# Reshaping a minibinder against a bacterial superoxide dismutase

Target, a bacterial superoxide dismutase: MAYEVQVGLRPKDLHGISEEQIAQHWKLYEGYVAQVNALRSELESLRREGKGNTPLYADRRRRFGFEYNGMVLHEYYFGNLKADTAELKETSELYKLLVAQFGGFDQFREDFLACGGTRSIGWAILAFDPQLGVVNNHFVQVHEEGNVAGFIPLLVMDVWEHAYMVDYGATGRPQYMQAFWRNVNWPIVEKRFAEAVRGAIPRRY

Starting binder, 78 residues: HRMTLEEFVDRFAEKNGLEPTNIIEHDEKIAFEADGSTYVVSIAGLSDDPDDDEFHLFELTPEKKQYSNFITQEEILN

Computed backbone of the complex, before any changes:
């Protein structure tokens, strides 16, 4: 079985994020899918040949996580972008949790965008901790460092240069993050939250 | 022993016959232009051995194609 490009996730007609930016970013996502499939196949071949104790196998095993996270994080990212969607309602359980934890929705927004301003390449992620029933703003460096095992991504913002360079240039991350916020697909974020609360990911004990 | 971003850019430009212009240092990165492309270089990872330090090199071409490479200190020096 092969991983497939999730064509239904490609956003269109975004505000402040151009079609050219999305097209070039989408090509990188397609690349991650292709690499995951290639590495999966190569690792299977090395296993069948009894080459698990080789430097090549070790290298490919390390590379697999990088490419897999690149694929998954881009799928979350594209999936939480849509023009002109409904705002998060004050009556929703997610909104109430954000207010309770951050002191207000604006305070949550400020902290999330501050997270996205972390001086690194990577991702700002609102994640759910299913064991404690709380959320956190997390920064994931590159595609891997800072991932917390068992955390469930709810809102994913790519802050690699490939997310904003076409539209905003090398110093334009702050302007891009404002544009990202305009295009958050809150219905999808709420769906992810409802699934996470329902226990879609096994608890660790 | 540990190479700076400025040293990396100088070495990369020398190796590839490039003339960096419009150099900007911002958010612990160096952006520059050469041969119609825009590049951004950052430190992707530090190691106990500086030769294994990784640099991330992003390129945006005039055709709007994007390339991303991880290059170690050892690789850029050799």
């Amino acid at each position: 079985m092969a991983y497939e490009v999730q064509v239904g996730l490609r956003p269109k007609d975004l505000h402040g994020i151009s079609e050219e930016q999305i097209a070039q970013h989408w090509k990188l996502y397609e690349g991650y899918v292709a690499q995951v499939n290639a590495l999966r196949s190569e690792l299977e071949s090395l296993r069948r040949e009894g080459k698990g104790n080789t430097p090549l196998y070790a290298d490919r095993r390390r590379r697999f996580g990088f490419e897999y996270n690149g694929m998954v994080l881009h799928e979350y990212y594209f999936g939480n972008l849509k023009a002109d969607t409904a705002e998060l309602k004050e009556t929703s359980e997610l909104y109430k949790l954000l207010v309770a934890q951050f002191g207000g929705f604006d305070q949550f927004r400020e902290d999330f965008l501050a997270c996205g301003g972390t001086r690194s390449i990577g991702w700002a992620i609102l994640a759910f901790d299913p064991q404690l029933g709380v959320v956190n703003n997390h920064f994931v460096q590159v595609h891997e460092e800072g991932n917390v095992a068992g955390f469930i991504p709810l809102l994913v913002m790519d802050v690699w240069e490939h997310a904003y360079m076409v539209d905003y240039g090398a110093t334009g991350r702050p302007q891009y993050m404002q544009a990202f916020w305009r295009n958050v697909n809150w219905p999808i974020v709420e769906k992810r939250f409802a699934e996470a609360v329902r226990g879609a990911i096994p608890r660790r004990y | 022993h540990r190479m700076t971003l400025e040293e990396f850019v100088d070495r990369f430009a020398e190796k590839n016959g490039l003339e960096p212009t419009n150099i900007i240092e911002h958010d612990e990165k160096i952006a520059f232009e050469a041969d119609g492309s825009t590049y951004v270089v950052s430190i992707a990872g530090l190691s106990d051995d500086p030769d294994d330090d990784e640099f991330h090199l992003f390129e945006l071409t005039p055709e709007k194609k994007q390339y991303s490479n991880f290059i170690t200190q050892e690789e850029i020096l050799n």

The binder lays its strands across the target's Trp160, Glu161, His162 and Met165. Around these lie the target's helical Glu20, Gln24 and Leu28, a nonpolar patch of Phe66, Ile121 and Val142, and a loop bearing Arg119. All structures and binding effects here are computed, not measured. Every mutation is in the binder, and each variant is compared with the working design, the best so far.

## The central strands and strand 5

Is the interaction with the target likely to be reinforced by V40H?

Result: No, it is predicted to be undermined. The binder's Val40, on strand 3, rests against the target's Glu161 and Met165, whereas the variant cannot be placed reliably. A larger, more polar ring may fit this spot poorly.

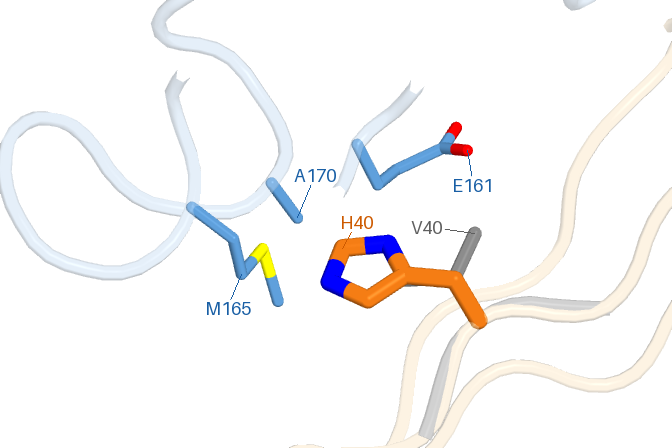
V40H overlaid on the earlier design's pose near target Glu161, Met165 and Ala170, with the old side chain gray, the new one orange and target residues blue. Dashes in these pictures mark polar contacts in a single prediction; the text counts only contacts that most of the models share.

Is the L60V, K64N variant predicted to bind more strongly?

Result: No, it is predicted to bind more weakly. The binder's Leu60, on strand 4, covers target Met165 and Val166, and its Lys64, on strand 5, lies along target Glu20 and Gln24. Shorter side chains may not reach, but there is no dependable pose to show which mutation matters.

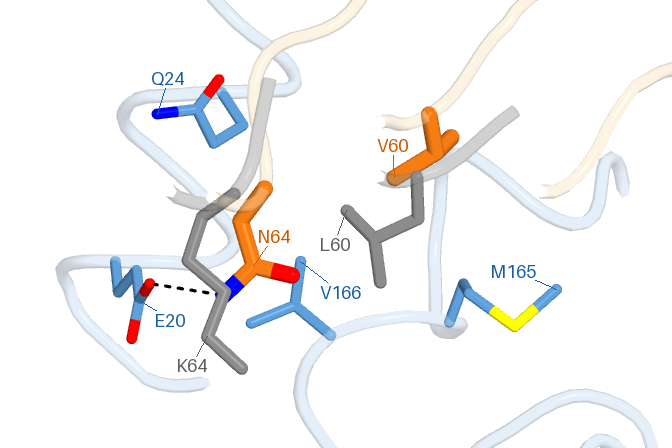
K64N and L60V beside target Glu20, Gln24, Met165 and Val166.

Are E63S and Q66Y together harmful or helpful to the complex?

Result: Harmful, by prediction. The binder's loop residue Glu63 has no consistent partner, while its Gln66, on strand 5, nestles among target Gln24, Leu28 and His162. The variant's placement is uncertain. A rigid tyrosine may crowd that space, though E63S could contribute.

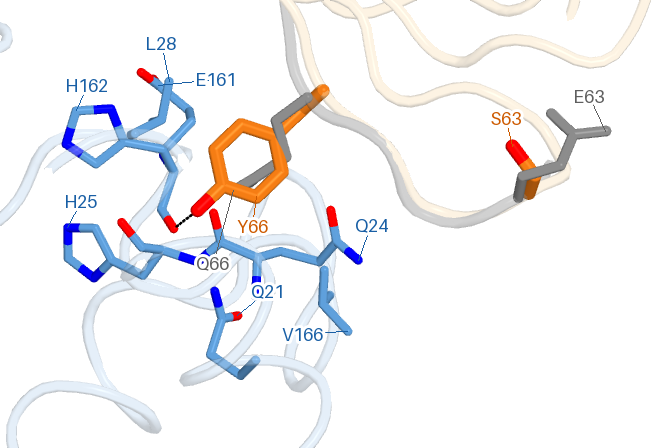
Q66Y and E63S, with target Gln24, Leu28 and His162.

Is the Q66N variant better, worse or the same as the working design for binding?

Result: About the same in predicted binding. Asparagine keeps the amide but is one carbon shorter, and only grazes target Gln24, Leu28 and His162. Glutamine's closer fit apparently adds little. The working design keeps Gln66.

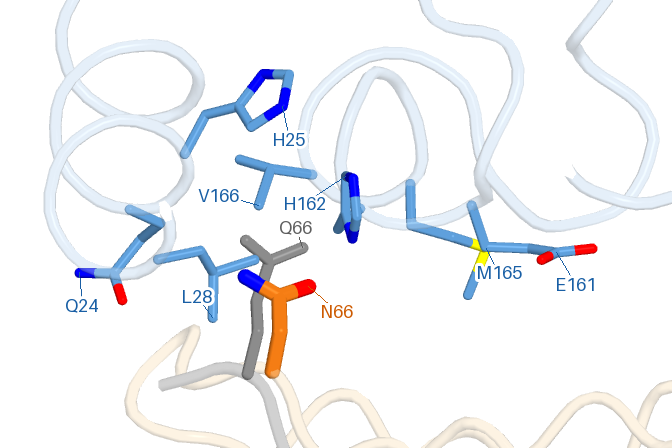
Q66N among target Gln24, Leu28 and His162.

Does binding rise after K64S and K65Y?

Result: No, computed binding falls. Serine removes the long chain that binder Lys64 rests on target Glu20 and Gln24, while tyrosine replaces a lysine that only brushes Gln24. No trustworthy pose emerges, and either mutation could be responsible.

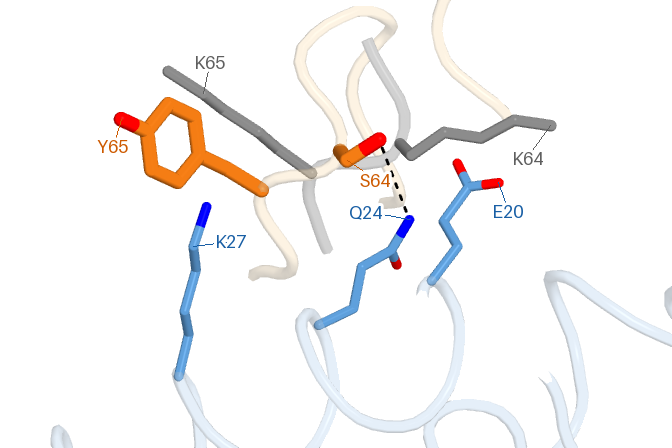
K64S and K65Y near target Glu20, Gln24 and Lys27.

What does Q66M do to binding?

Result: It enhances predicted binding, and Met66 enters the working design. Methionine meets the same target residues as glutamine: Gln24, Leu28 and His162. The gain probably lies in chemistry, since a flexible nonpolar chain can settle against leucine and a histidine ring without the cost of burying an amide.

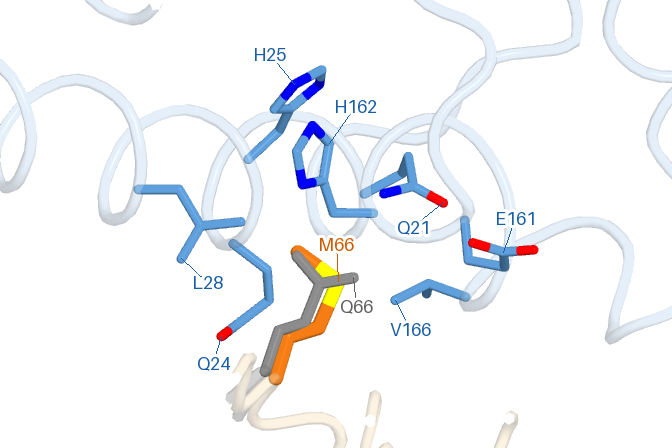
Q66M among target Gln24, His25, Leu28 and His162.

## Around the target's Trp160, Glu161 and Ala170

Is the interaction likely to be reinforced by K29A and E63Q?

Result: No, it is predicted to be severely undermined. The binder's Lys29, on strand 2, forms a salt bridge with target Glu161, despite lying near the target's positive Arg173. Alanine cannot supply that charge, and the variant has no reliable placement. Since binder Glu63 lacks a stable contact, the missing bridge is the likelier cause, though it is not tested alone.

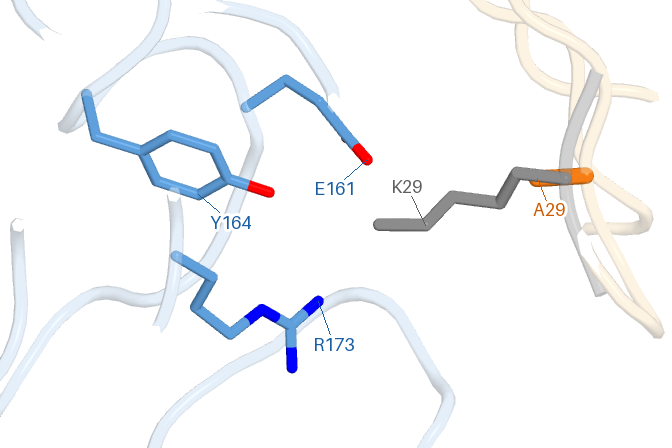
K29A overlaid on the earlier design's pose, with target Glu161, Tyr164 and Arg173.

Is the A31I, S68E variant predicted to bind more strongly?

Result: Yes, its modelled binding is stronger, and both mutations are kept. On strand 2, binder Ile31 sits against target Ala170, which alanine scarcely reaches. On strand 5, where serine only skims target Trp160, binder Glu68 presses against that residue and target His162, hydrogen bonding to the latter. The binder's Met66 also gains a backbone hydrogen bond to target Gln24, while its Lys29 loses packing against target Glu161. Either mutation, or both, may help by filling a gap.

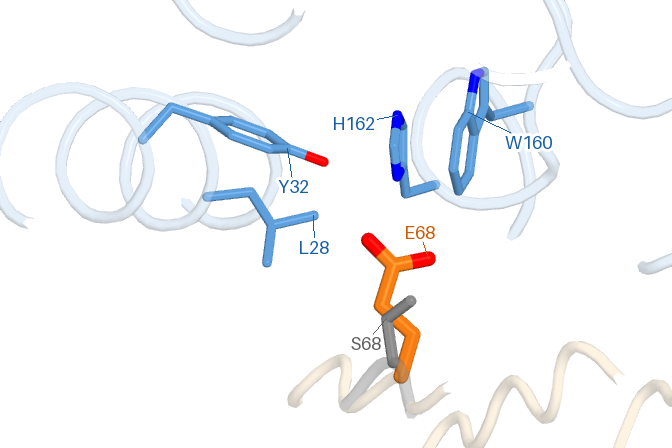
S68E beside target Leu28, Tyr32, Trp160 and His162.

Are E63D and E68W together harmful or helpful to the complex?

Result: They are predicted to be harmful. Binder Trp68 lies against target Tyr32 and Phe66, giving up glutamate's contacts with target Trp160 and His162. Binder Asp63 loses a faint touch on target Glu20, and the backbone bond from binder Met66 disappears. The new aromatic packing seemingly fails to repay these losses, notably the hydrogen bond to His162.

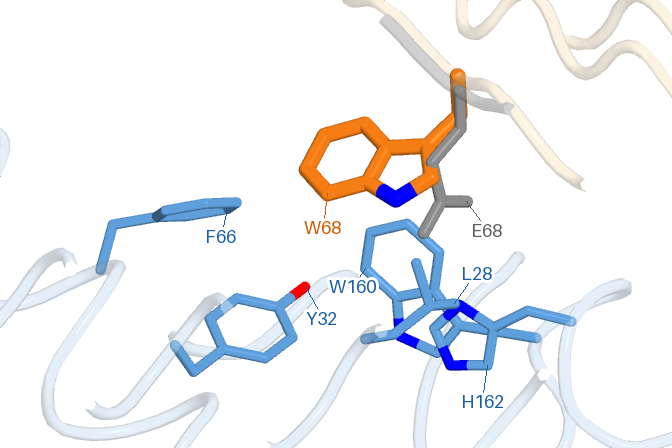
E68W with target Tyr32, Phe66, Trp160 and His162.

Is the H56K, L60V variant better, worse or the same for binding?

Result: Far worse, by prediction. On strand 4, binder Lys56 keeps histidine's contacts with target Ile121 and Trp160 and adds a salt bridge to target Glu161. Binder Val60 still reaches target Met165 but not Val166. Losing the flat ring or leucine's reach may outweigh the new bridge, although the contacts do not explain so large a drop.

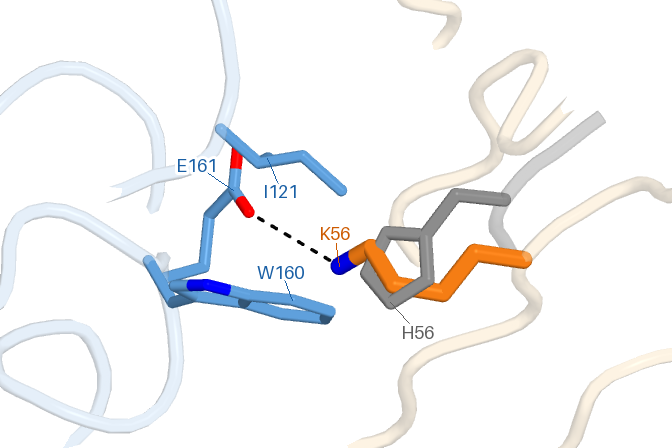
H56K beside target Ile121, Trp160 and Glu161.

Does binding rise after I31F and K65R?

Result: No, predicted binding falls sharply. Binder Phe31 keeps the contact with target Ala170 and adds Met165. Binder Arg65 brushes target Gln24 and avoids lysine's close approach to the target's like-charged Lys27. Both changes look benign, so the contacts leave the fall unexplained.

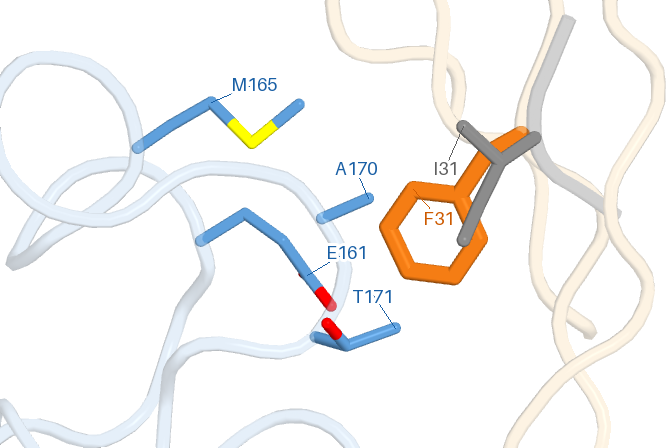
I31F near target Glu161, Met165, Ala170 and Thr171.

## The target's Arg119 loop and central patch

What do E28D and E68D do to binding?

Result: They enhance computed binding, and both join the working design. Binder Asp28, in a loop, forms a salt bridge with target Arg119, which glutamate hardly touches. Binder Asp68 retains the packing against target Trp160 and the hydrogen bond to target His162, although binder Met66 loses its backbone bond. Shorter acids may hold their partners while giving up less freedom of movement.

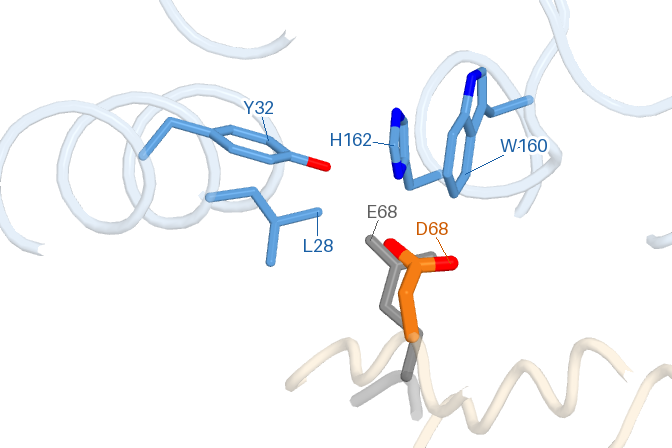
E68D beside target Leu28, Tyr32, Trp160 and His162.

Is the interaction likely to be reinforced by D28A and L60Y?

Result: No, it is expected to be undermined. Binder Ala28 forfeits the salt bridge to target Arg119. Binder Tyr60 reaches target Val166 as well as Met165, but the binder's Thr38 and Val40 lose their hold on Met165. The missing charge, a ring that displaces its neighbours, or both could account for this.

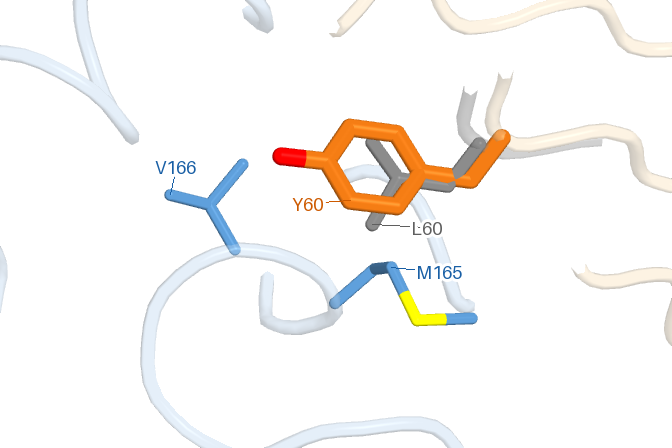
L60Y next to target Met165 and Val166.

Is the V40K variant predicted to bind more strongly?

Result: No, it is predicted to bind more weakly. Binder Lys40 gains a salt bridge to target Glu161 but loses valine's contact with target Met165. Farther away, binder Asp28 loses its bridge to target Arg119, and binder His26 its packing against target Thr171. Together with V40H, this suggests that the position suits a compact nonpolar side chain.

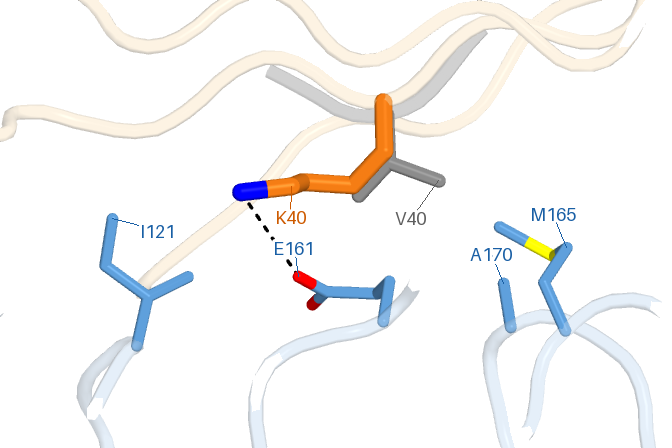
V40K among target Ile121, Glu161, Met165 and Ala170.

Are H26N and F70I together harmful or helpful to the complex?

Result: Harmful, as modelled. On strand 1, binder Asn26 loses histidine's contact with target Thr171. On strand 5, binder Phe70 fits against target Phe66, Ile121 and Trp160, whereas isoleucine only grazes the aromatic residues. Each mutation removes a ring and its packing, so their effects cannot be separated.

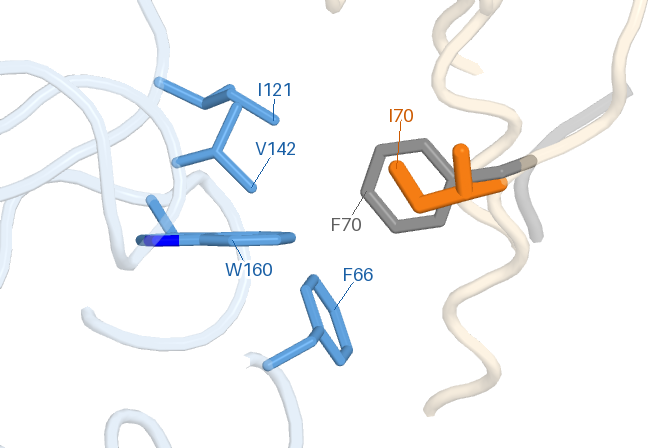
F70I with target Phe66, Ile121, Val142 and Trp160.

Is the V40K, D68E variant better, worse or the same for binding?

Result: Far worse in predicted binding. Binder Lys40 again trades target Met165 for a bridge to Glu161. Binder Glu68 keeps the hydrogen bond to target His162 but shifts its packing from Trp160 to the target's Leu28 and His162. The binder also loses Asp28's bridge and Ala44's backbone hydrogen bond to target Gln141. Because V40K alone costs less, aspartate appears preferable at position 68, at least alongside Lys40.

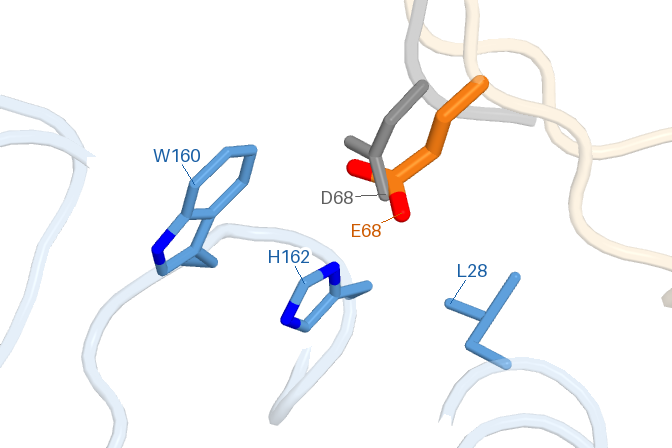
D68E beside target Leu28, Trp160 and His162.

## The edges of the site

Does binding rise after D28R and A44V?

Result: No, modelled binding falls. Binder Arg28 replaces the acid paired with target Arg119 with a like charge. On strand 3, binder Val44 leans on target Ile121 and Val142 in place of alanine's backbone bond to target Gln141, while binder Phe70 loses contact with Ile121. The added nonpolar contact apparently does not compensate.

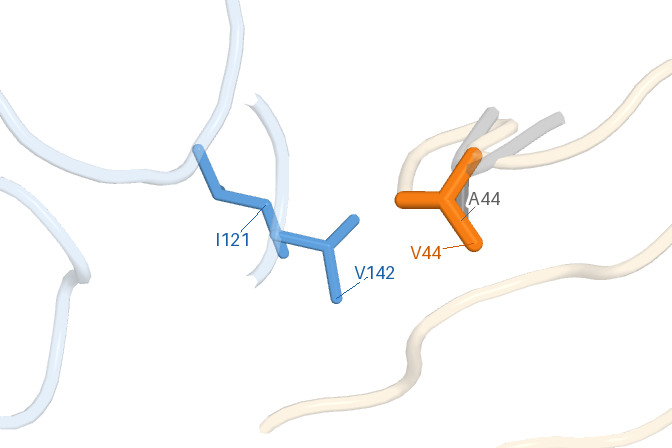
A44V next to target Ile121 and Val142.

What do I31Y and K64R do to binding?

Result: They greatly impair predicted binding. Binder Tyr31 still meets target Ala170, and binder Arg64 turns light contacts into a salt bridge with target Glu20 and a backbone hydrogen bond to target Gln24. However, binder Asp28 loses its bridge to target Arg119, and binder Val40 parts from target Met165. An aromatic ring at position 31 may shift the sheet, which would also fit the I31F variant, but neither ring is tested alone.

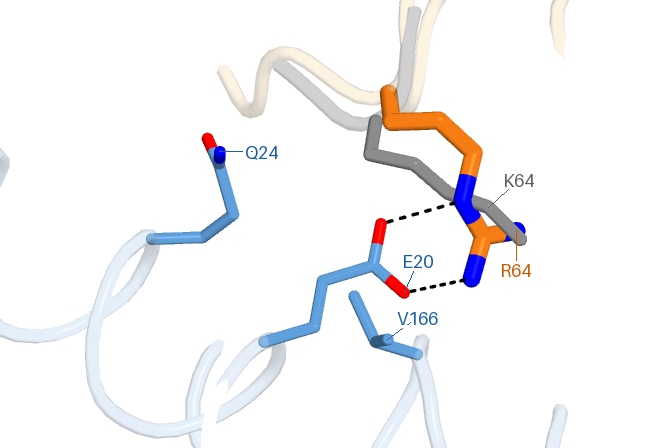
K64R near target Glu20, Gln24 and Val166.

## The whole interface

The best design carries E28D, A31I, Q66M and S68D, the last reached by way of glutamate. It is predicted to bind far better than the starting binder, and its interface is modelled with confidence.

Final binder: HRMTLEEFVDRFAEKNGLEPTNIIEHDDKIIFEADGSTYVVSIAGLSDDPDDDEFHLFELTPEKKMYDNFITQEEILN

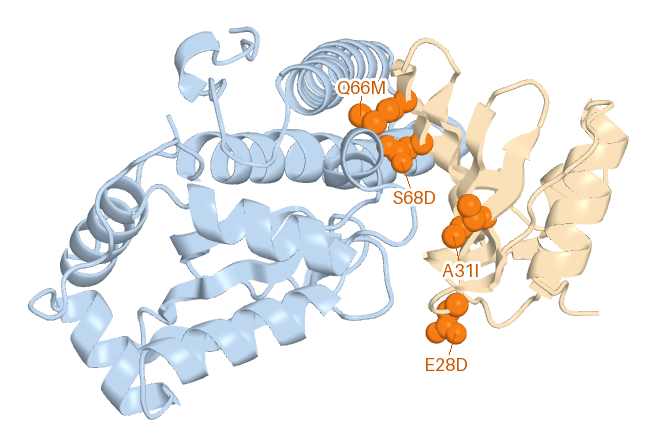
The final complex, with the target pale blue, the binder pale orange and side chains that differ from the start as orange spheres.

The predictions favor a largely nonpolar centre over the target's Met165, formed by the binder's Thr38, Val40, Phe58 and Leu60, with the rings of its His56 and Phe70 against target Ile121 and Trp160. Single mutations give the clearest evidence: compact valine at binder position 40, and flexible, nonpolar methionine at position 66 beside target Gln24 and His162.

Paired mutations point, less certainly, to binder Ile31 against target Ala170 and to well-placed charges: a short acid at position 28 joining binder Asp27 at target Arg119, lysine at 29 for target Glu161, and aspartate at 68 for target His162.

The predictions disfavor variants with aromatic rings at binder positions 31, 60, 66 or 68, shorter side chains at 60, 64 or 70, or no matching charge at 28 or 29. They also warn against adding a salt bridge at the expense of existing contacts, since the variants that gain one at 40, 56 or 64 all fare worse.